The binder covers a mostly helical surface of ZapA, a cell division protein from Alphaproteobacteria, where nonpolar side chains lie between charged ones. The binder is an antibody Fv. All structures and outcomes here are computed, and none rests on a binding measurement.

Target: MSEVEVAINGRKYQIACDDGQEAHLNRLGEYVDRRVKELVTAVGQVGDSRLLVMVSLMIADELAESSSDSKPSTSEADLSVSSEQLEDRVSEIVDAAAARIEAATAGIAAKAVL

Starting design: VH: QVQLVQSGAEVKKPGSSVKVSCKASGGSITNSIVSWVRQAPGQGLEWMGWIFSLFDIENYAQKFQGRVIITADESSNTAYMELNSLKSEDTAVYYCAKKENKSERFRDILFPREFNIWGQGTMVTVSS VL: DIVLTQTPLSLPVSLGDQASISCRSSQSVIDTSFLNDLHWYLQKPGQSPKLLIYKVSNRFSGVPDRFSGSGSGTDFTLKISRVEAEDLGVYFCSQYTGGLRITFGAGTKLELK

Modelled complex:
């Protein structure tokens, strides 16, 4: 079991992974961080929770378009196996982002009461 | 086809407030950035602020920060711009504007910031 | 805020003339991540502004091909190859480049001599 440090919008996250997956998670983290930087330029520093939801929607939309674009040839073969794996990964990221938003929202509400 | 219909002209006294409405039909007010732009008589266009209510995000021009409040109500499909502490130099036509989102792409909601749907404008006159 | 300077502020023409309107930004509008967010609008008297050109050079739907946009960095130009009566009015450039704020040029009035 290894760990990778991923930086998203200047915040560092330690993510456990299988040995040999470190380079792959680093590339995914860099991709997400680039998309977050694009969003910050568009809407400002509106908080990590909102930015992560928005980037997750952006990535999910890109994945949906990619699957649609490749539909004619992939209906005959399992050539879209990697596309299906990407969809599964994006779904996991969206679920994780939603959970983080719920946790951050609950923290904000608790702080406001205090 | 998306249309924006604004509330009618208003005459206001200095120091009061105005709230202009912008109702969308043929599309959602919440699924895109909605901007408010004003034009004093014989003058150019001046951006006041925008709202992206789907994510509860707004930004205001520095000149109007603290005087303008932009909101949206999803149930009535209406955006609002409230300008407080009115002065005679606030006499202008006030427009709402949005991008028609014909693309299925999420990225195209945010970029570019061109506005192809404009309300008809609301004249606000501030006089003693 | 980015300042957009339009020149000229008034452009008298005869119908059929070529017209050229300049928009200069106070900062570079080069955006490798977001495409150049420089747009052109036409406002006819008593009407709301209408989108003409988006992202420097793309004509909006229904805009005649006599309109063209060009430029990069800080210098942008709108050209009308043959002015028609329906083209008269005030032209505005606008931009949103890497900031939270939209700005407009002061406008160029295209009018008959």
């Amino acid at each position: 079991m290894s760990e990778v440090e991923v930086a998203i919008n200047g915040r560092k996250y330690q993510i456990a992974c299988d040995d040999g997956q470190e380079a792959h998670l680093n590339r995914l983290g860099e991709y997400v961080d680039r998309r977050v930087k694009e969003l910050v330029t568009a809407v400002g520093q509106v908080g990590d929770s909102r930015l992560l939801v928005m980037v997750s929607l952006m990535i999910a939309d890109e994945l949906a378009e990619s699957s649609s674009d490749s539909k004619p040839s992939t209906s005959e073969a399992d050539l879209s196996v990697s596309s299906e794996q990407l969809e599964d990964r994006v779904s996991e990221i969206v679920d994780a982002a939603a959970a983080r938003i719920e946790a951050a929202t609950a923290g904000i509400a608790a702080k406001a009461v205090l | 086809q998306v249309q924006l219909v604004q509330s009618g002209a208003e005459v206001k006294k200095p120091g009061s407030s105005v709230k202009v409405s912008c109702k969308a039909s043929g599309g959602s007010i919440t699924n895109s950035i909605v901007s408010w732009v004003r034009q004093a008589p014989g003058q150019g266009l001046e951006w006041m602020g925008w709202i992206f209510s789907l994510f509860d995000i707004e930004n205001y021009a520095q000149k109007f920060q603290g005087r303008v409040i932009i909101t949206a109500d999803e149930s009535s499909n209406t955006a609002y711009m409230e300008l407080n502490s009115l002065k005679s130099e606030d006499t202008a036509v006030y427009y709402c504007a949005k991008k028609e989102n014909k693309s299925e792409r999420f990225r195209d909601i945010l970029f570019p910031r061109e506005f192809n749907i404009w309300g008809q404008g609301t004249m606000v006159t501030v006089s003693s | 805020d980015i300042v957009l300077t339009q020149t000229p502020l008034s452009l008298p023409v005869s119908l059929g003339d070529q017209a050229s309107i300049s928009c200069r930004s106070s900062q570079s509008v080069i955006d490798t991540s977001f495409l150049n967010d420089l747009h052109w609008y036409l406002q006819k008297p008593g009407q709301s502004p209408k989108l003409l050109i988006y992202k420097v050079s793309n004509r909006f739907s229904g805009v005649p091909d006599r309109f063209s946009g060009s430029g990069s960095g800080t210098d942008f130009t709108l050209k009308i190859s043959r002015v028609e009566a329906e083209d008269l009015g005030v032209y505005f450039c606008s931009q949103y480049t890497g900031g939270l704020r939209i700005t407009f040029g002061a406008g160029t009035k295209l009018e008959l001599k």

Numbering runs sequentially along each chain and follows no antibody scheme. Numbered residues without a heavy-chain or light-chain label belong to the target. Each variant is compared with the reference, the best design so far, which is initially the starting design.

## Variant 1: CDR-H2 and CDR-L3

Mutating heavy-chain tryptophan 50 to methionine, heavy-chain phenylalanine 55 to tyrosine and light-chain glycine 99 to leucine gives a design that ranks worse. In the reference, the tryptophan rests on Val43, the phenylalanine covers Met54 and Leu57, and the glycine grazes Thr41. A hydroxyl may suit that nonpolar patch poorly, but the variant has no reliable pose to check.

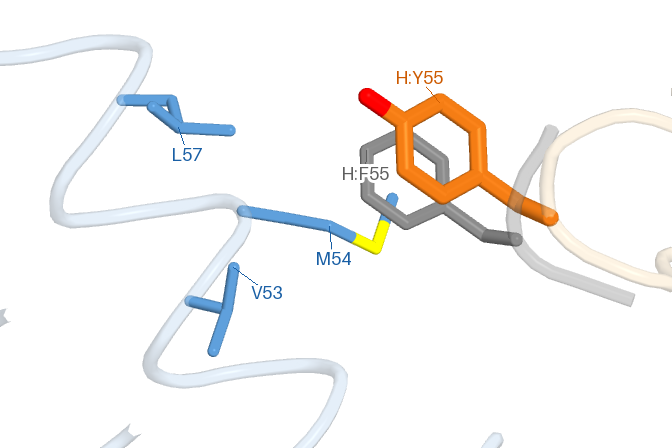
Heavy-chain phenylalanine 55 to tyrosine near Val53, Met54 and Leu57, with the old side chain gray, the new one orange and target residues blue. These views use one predicted model apiece and draw its polar contacts as dashes; the text goes by what most predictions agree on, which may be fewer bonds.

## Variant 2: Neighbors in CDR-H3

Changing heavy-chain phenylalanine 106 to leucine and heavy-chain arginine 107 to tyrosine is predicted to be harmful. The phenylalanine lies against Met54, Leu57, Met58 and Asp61. The arginine forms a salt bridge with Glu38 but sits near the like-charged Arg35. The variant's placement is uncertain, so its new contacts are unknown.

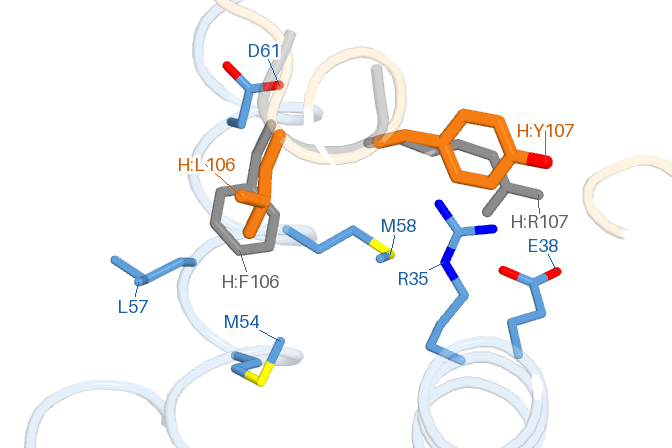
Heavy-chain phenylalanine 106 to leucine and arginine 107 to tyrosine, overlaid near Arg35, Glu38, Met54 and Met58.

## Variant 3: Around Ala42 and Val43

With heavy-chain asparagine 59 to methionine and light-chain tyrosine 96 to valine, the design is a poorer predicted binder. The asparagine only brushes Val43, whereas the tyrosine hydrogen-bonds to the Ala42 backbone. Valine's side chain cannot make that bond, a plausible cost, although no dependable pose emerges.

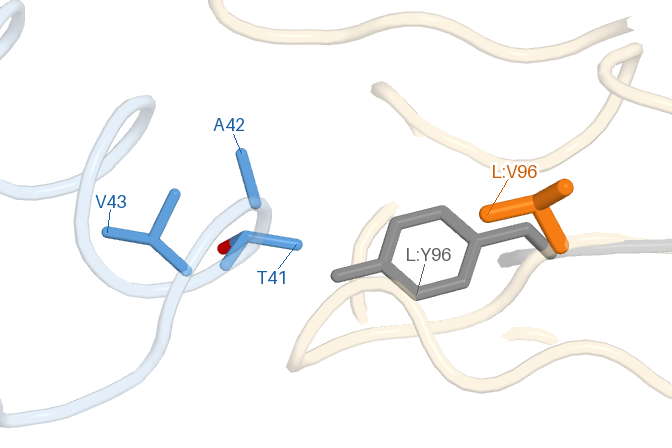
Light-chain tyrosine 96 to valine, overlaid near Thr41, Ala42 and Val43.

## Variant 4: Two nonpolar positions

Heavy-chain phenylalanine 106 to arginine, paired with light-chain leucine 100 to phenylalanine, ranks far worse. The first would put a charge against Met54, Leu57 and Met58, and the second adds bulk at Val43. Either could be costly, and the pose is too uncertain to tell.

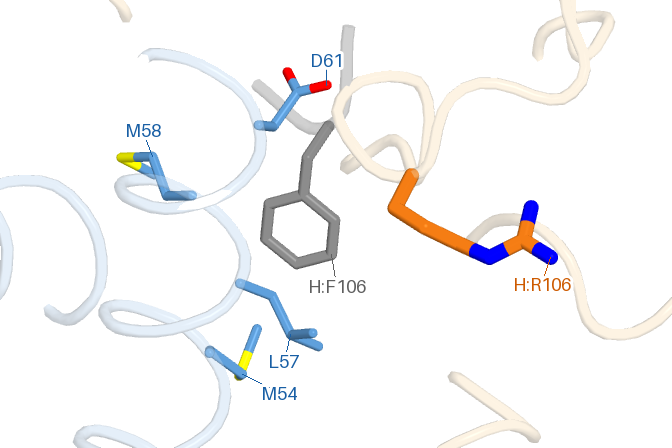
Heavy-chain phenylalanine 106 to arginine, overlaid near Met54, Leu57, Met58 and Asp61.

## Variant 5: CDR-H3 and CDR-L3

Heavy-chain phenylalanine 106 to leucine and arginine 107 to tyrosine return with light-chain leucine 100 to asparagine, and the variant ranks worse. Asparagine offers Val43 a polar amide in place of hydrocarbon. The heavy-chain pair already fares worse without it, however, and again no pose is trustworthy.

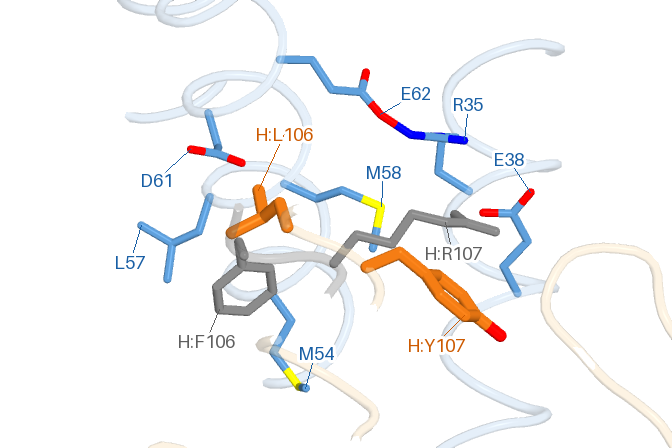
Heavy-chain phenylalanine 106 to leucine and arginine 107 to tyrosine, overlaid near Glu38, Leu57, Met58 and Glu62.

## Variant 6: CDR-H3 and CDR-L1

Heavy-chain glutamate 104 to glycine, heavy-chain arginine 107 to tyrosine and light-chain phenylalanine 34 to leucine together make a better predicted binder. The tyrosine gives up the Glu38 salt bridge and settles against Met58, while the leucine lacks the old ring's contact with Glu38. Glycine, like the glutamate, only skims Asp61.

Removing like charges near Arg35 and Asp61 may help, but the tyrosine also appears in variants that rank worse, so credit belongs to the combination. All three mutations enter the reference.

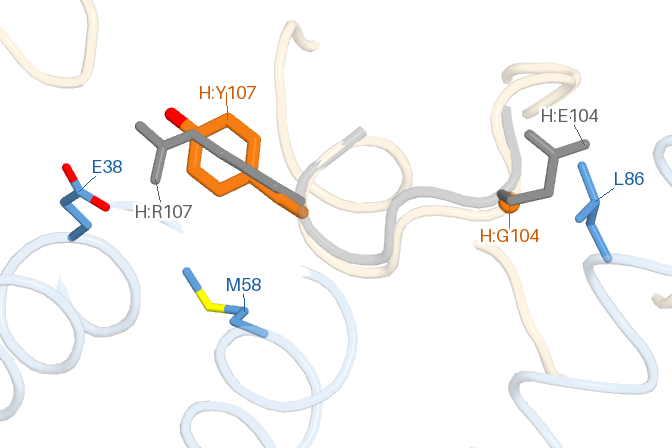
Heavy-chain arginine 107 to tyrosine and glutamate 104 to glycine, overlaid with Glu38, Met58 and Leu86.

## Variant 7: CDR-H1 and CDR-H3

Three heavy-chain mutations, asparagine 31 to arginine, glutamate 100 to aspartate and arginine 113 to serine, rank far worse. Only the original arginine has a steady contact, a hydrogen bond to the Ala42 backbone. Serine is probably too short to keep it, though the variant cannot be placed with confidence.

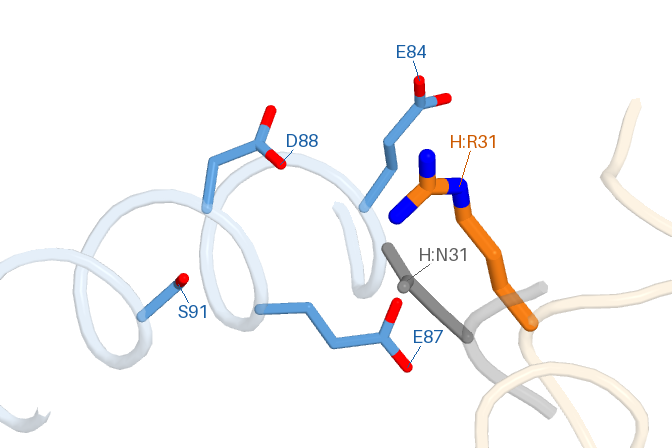
Heavy-chain asparagine 31 to arginine, with Glu84, Glu87, Asp88 and Ser91.

## Variant 8: CDR-H3 and CDR-L2

Heavy-chain phenylalanine 115 to leucine with light-chain valine 56 to isoleucine is predicted to be helpful. Neither position touches the target steadily before or after, and light-chain Leu100 loses contact with Ala42, so the contacts do not explain the gain. Both mutations are carried forward.

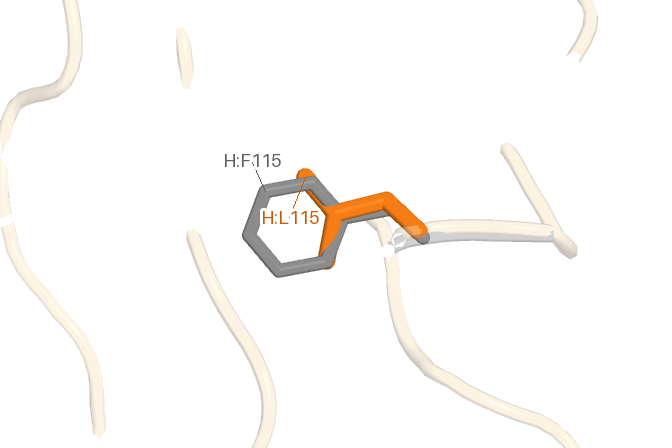
Heavy-chain phenylalanine 115 to leucine in overlay, with no target residue close enough to draw.

## Variant 9: Three loops

Combining heavy-chain phenylalanine 106 to leucine with light-chain leucine 34 to phenylalanine and tyrosine 96 to valine yields a poorer predicted binder. The new leucine keeps Met54 and Met58 but misses Leu57, and the restored phenylalanine meets Thr41 and Ala42 rather than Glu38.

Valine loses the tyrosine's hydrogen bond to Ala42, and heavy-chain Arg113 loses its own. New backbone bonds from light-chain Gly99 and Leu100 to that region apparently do not compensate.

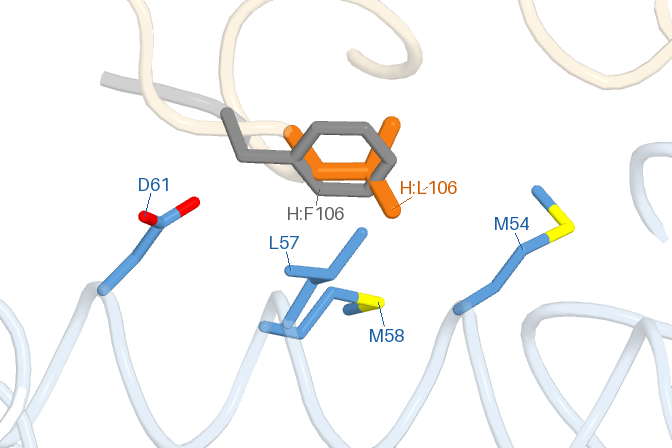
Heavy-chain phenylalanine 106 to leucine, overlaid near Met54, Leu57, Met58 and Asp61.

## Variant 10: Along CDR-H3

The heavy-chain mutations phenylalanine 106 to leucine, leucine 110 to isoleucine and proline 112 to aspartate rank better. The pose shifts, and where the old leucine scarcely reached Leu39 and Val43, isoleucine nestles against Leu39, Met54 and Met58. The new leucine covers Leu57 and Met58 and retains the backbone hydrogen bond to Asp61. Heavy-chain Tyr107 gains a hydrogen bond to Glu38, while the aspartate, like the proline, has no steady contact.

Fuller packing on the nonpolar patch is a likely explanation, though no mutation is tested alone. All three join the reference.

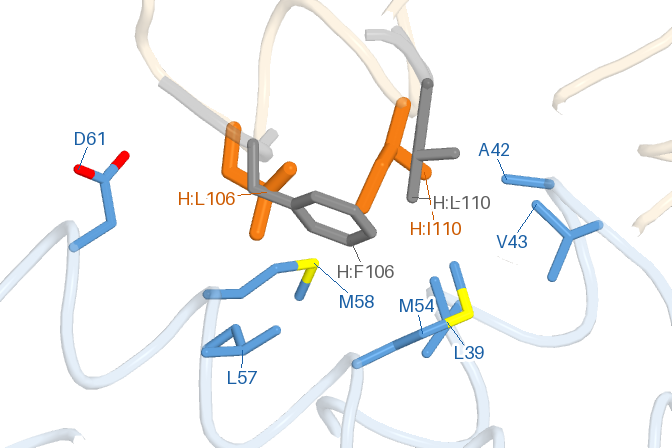
Heavy-chain phenylalanine 106 to leucine and leucine 110 to isoleucine, near Leu39, Met54, Leu57 and Met58.

## Variant 11: Light-chain loops

Light-chain aspartate 31 to glycine, serine 33 to proline and glycine 98 to aspartate are predicted to be harmless, with no clear gain. The serine's contact with Glu38 disappears, and a faint contact with Thr41 passes from the old aspartate to the new one. These contacts appear to matter little, and the reference stands.

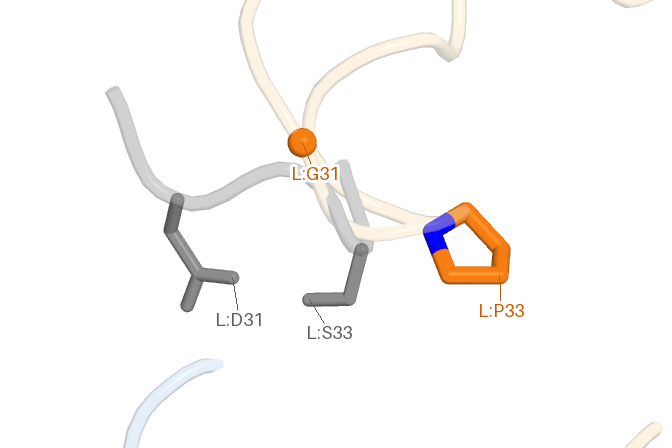
Light-chain serine 33 to proline and aspartate 31 to glycine in overlay, with no target residue within drawing range.

## Variant 12: CDR-H2 and CDR-L1

Heavy-chain aspartate 56 to tyrosine, with light-chain aspartate 31 to glutamine and leucine 34 to isoleucine, ranks about the same and is not kept. The heavy-chain hydrogen bond to Arg50 survives, presumably because it uses the binder's backbone. Glutamine drops the faint Thr41 contact, isoleucine touches Glu38 instead of Thr41, and heavy-chain Tyr107 leaves Glu38.

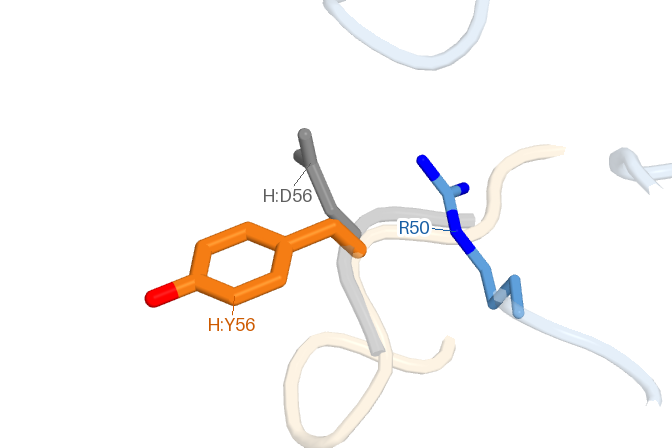
Heavy-chain aspartate 56 to tyrosine beside Arg50.

## Variant 13: CDR-L1 and CDR-L3

Light-chain valine 29 to glutamine plus tyrosine 96 to valine makes a far poorer predicted binder. Neither side chain at the first position steadily touches the target. The tyrosine's bond to Ala42 is lost, the pose shifts, and heavy-chain Trp50 leaves Val43. Every variant lacking this tyrosine ranks worse, suggesting an anchoring role, though each carries other mutations.

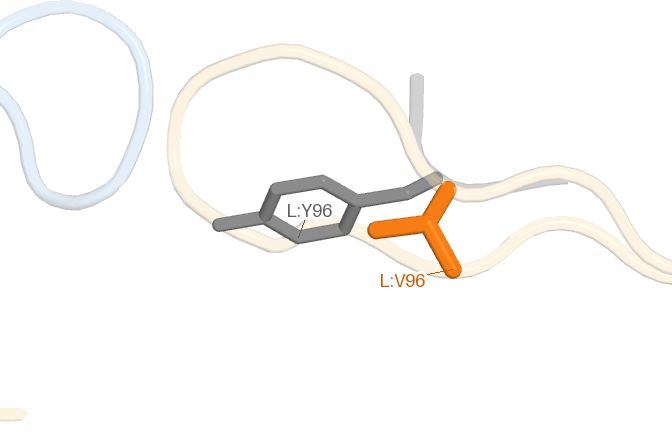
Light-chain tyrosine 96 to valine in overlay, with no target residue near enough to show.

## Variant 14: A light-chain pair

The ranking is essentially unchanged by light-chain serine 33 to proline and glycine 98 to aspartate. Proline loses the Glu38 contact, aspartate brushes Thr41, and heavy-chain Tyr107 leaves Glu38 as the pose shifts. The outcome matches variant 11, implying that light-chain Asp31 contributes little here. The reference stays.

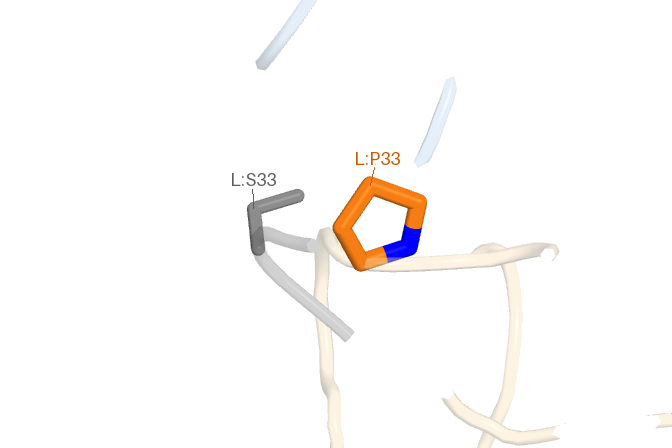
Light-chain serine 33 to proline in overlay, with no target residue close enough to draw.

## Variant 15: One mutation per chain

Heavy-chain phenylalanine 52 to leucine with light-chain serine 33 to proline is predicted to be neutral and is not retained. The leucine trades a marginal contact with Met54 for one with Val43. In a shifted pose, both the proline and heavy-chain Tyr107 lack contact with Glu38, while heavy-chain Asn59 gains a hydrogen bond to the Val43 backbone.

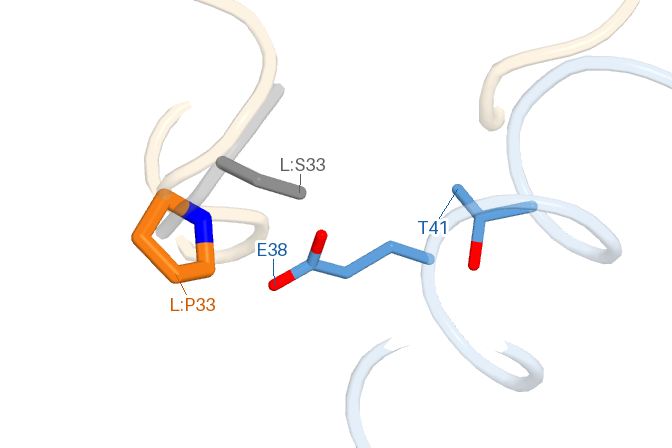
Light-chain serine 33 to proline near Glu38 and Thr41.

## Variant 16: Changes in side-chain size

Heavy-chain asparagine 59 to serine, heavy-chain tyrosine 107 to glycine and light-chain glycine 99 to leucine rank far worse. The pose shifts, and the respective contacts with Val43, Glu38 and Thr41 vanish. Other variants lose the tyrosine's Glu38 bond harmlessly, so that alone is an unlikely cause. The ring may support the loop, or the light-chain leucine, also present in variant 1, may fit poorly.

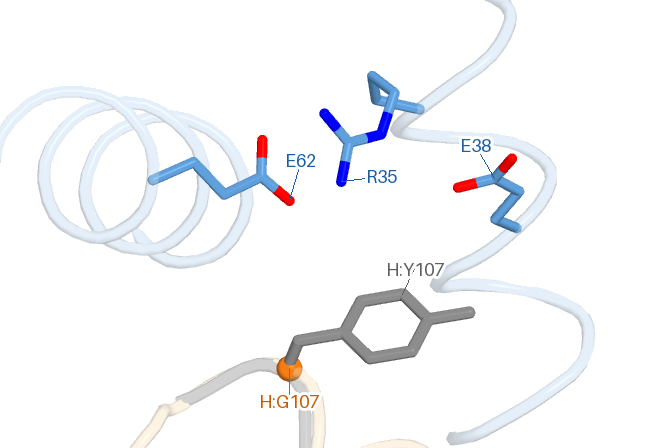
Heavy-chain tyrosine 107 to glycine near Arg35, Glu38 and Glu62.

## What the predictions favor

Variant 10, which includes the mutations of variants 6 and 8, is the best overall. It ranks far better than the starting design, and its predicted interface is moderately confident.

Final design: VH: QVQLVQSGAEVKKPGSSVKVSCKASGGSITNSIVSWVRQAPGQGLEWMGWIFSLFDIENYAQKFQGRVIITADESSNTAYMELNSLKSEDTAVYYCAKKENKSGRLYDIIFDRELNIWGQGTMVTVSS VL: DIVLTQTPLSLPVSLGDQASISCRSSQSVIDTSLLNDLHWYLQKPGQSPKLLIYKISNRFSGVPDRFSGSGSGTDFTLKISRVEAEDLGVYFCSQYTGGLRITFGAGTKLELK

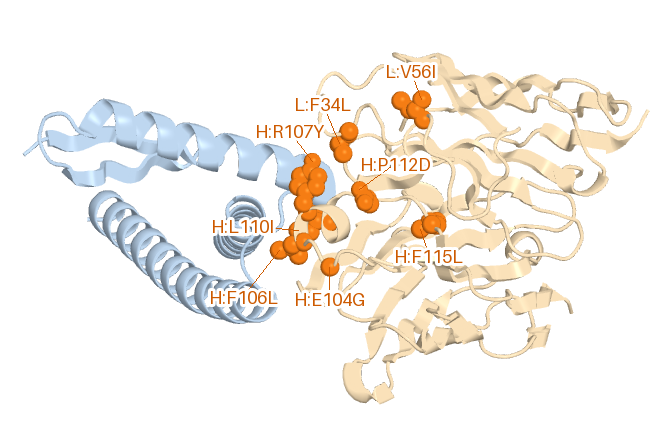
The final complex, with the target pale blue, the binder pale orange and side chains that differ from the start as orange spheres.

The predictions favor nonpolar side chains over Leu39, Met54, Leu57 and Met58, supplied by heavy-chain Phe55, Ile57, Leu106, Ile110 and Phe111. Heavy-chain Trp50 and light-chain Leu100 likewise cover Val43. The Ala42 backbone appears to want long hydrogen-bond donors, here light-chain Tyr96 and heavy-chain Arg113. At the charged margins, heavy-chain Arg105 pairs with Glu65 and heavy-chain Tyr107 meets Glu38, while the CDR-L1 contacts tolerate more change.

With the caution that mutations always come in groups, the predictions argue against shortening the donors to Ala42, placing a charge at heavy-chain position 106, stripping the ring from heavy-chain position 107, or replacing light-chain Gly99 with leucine.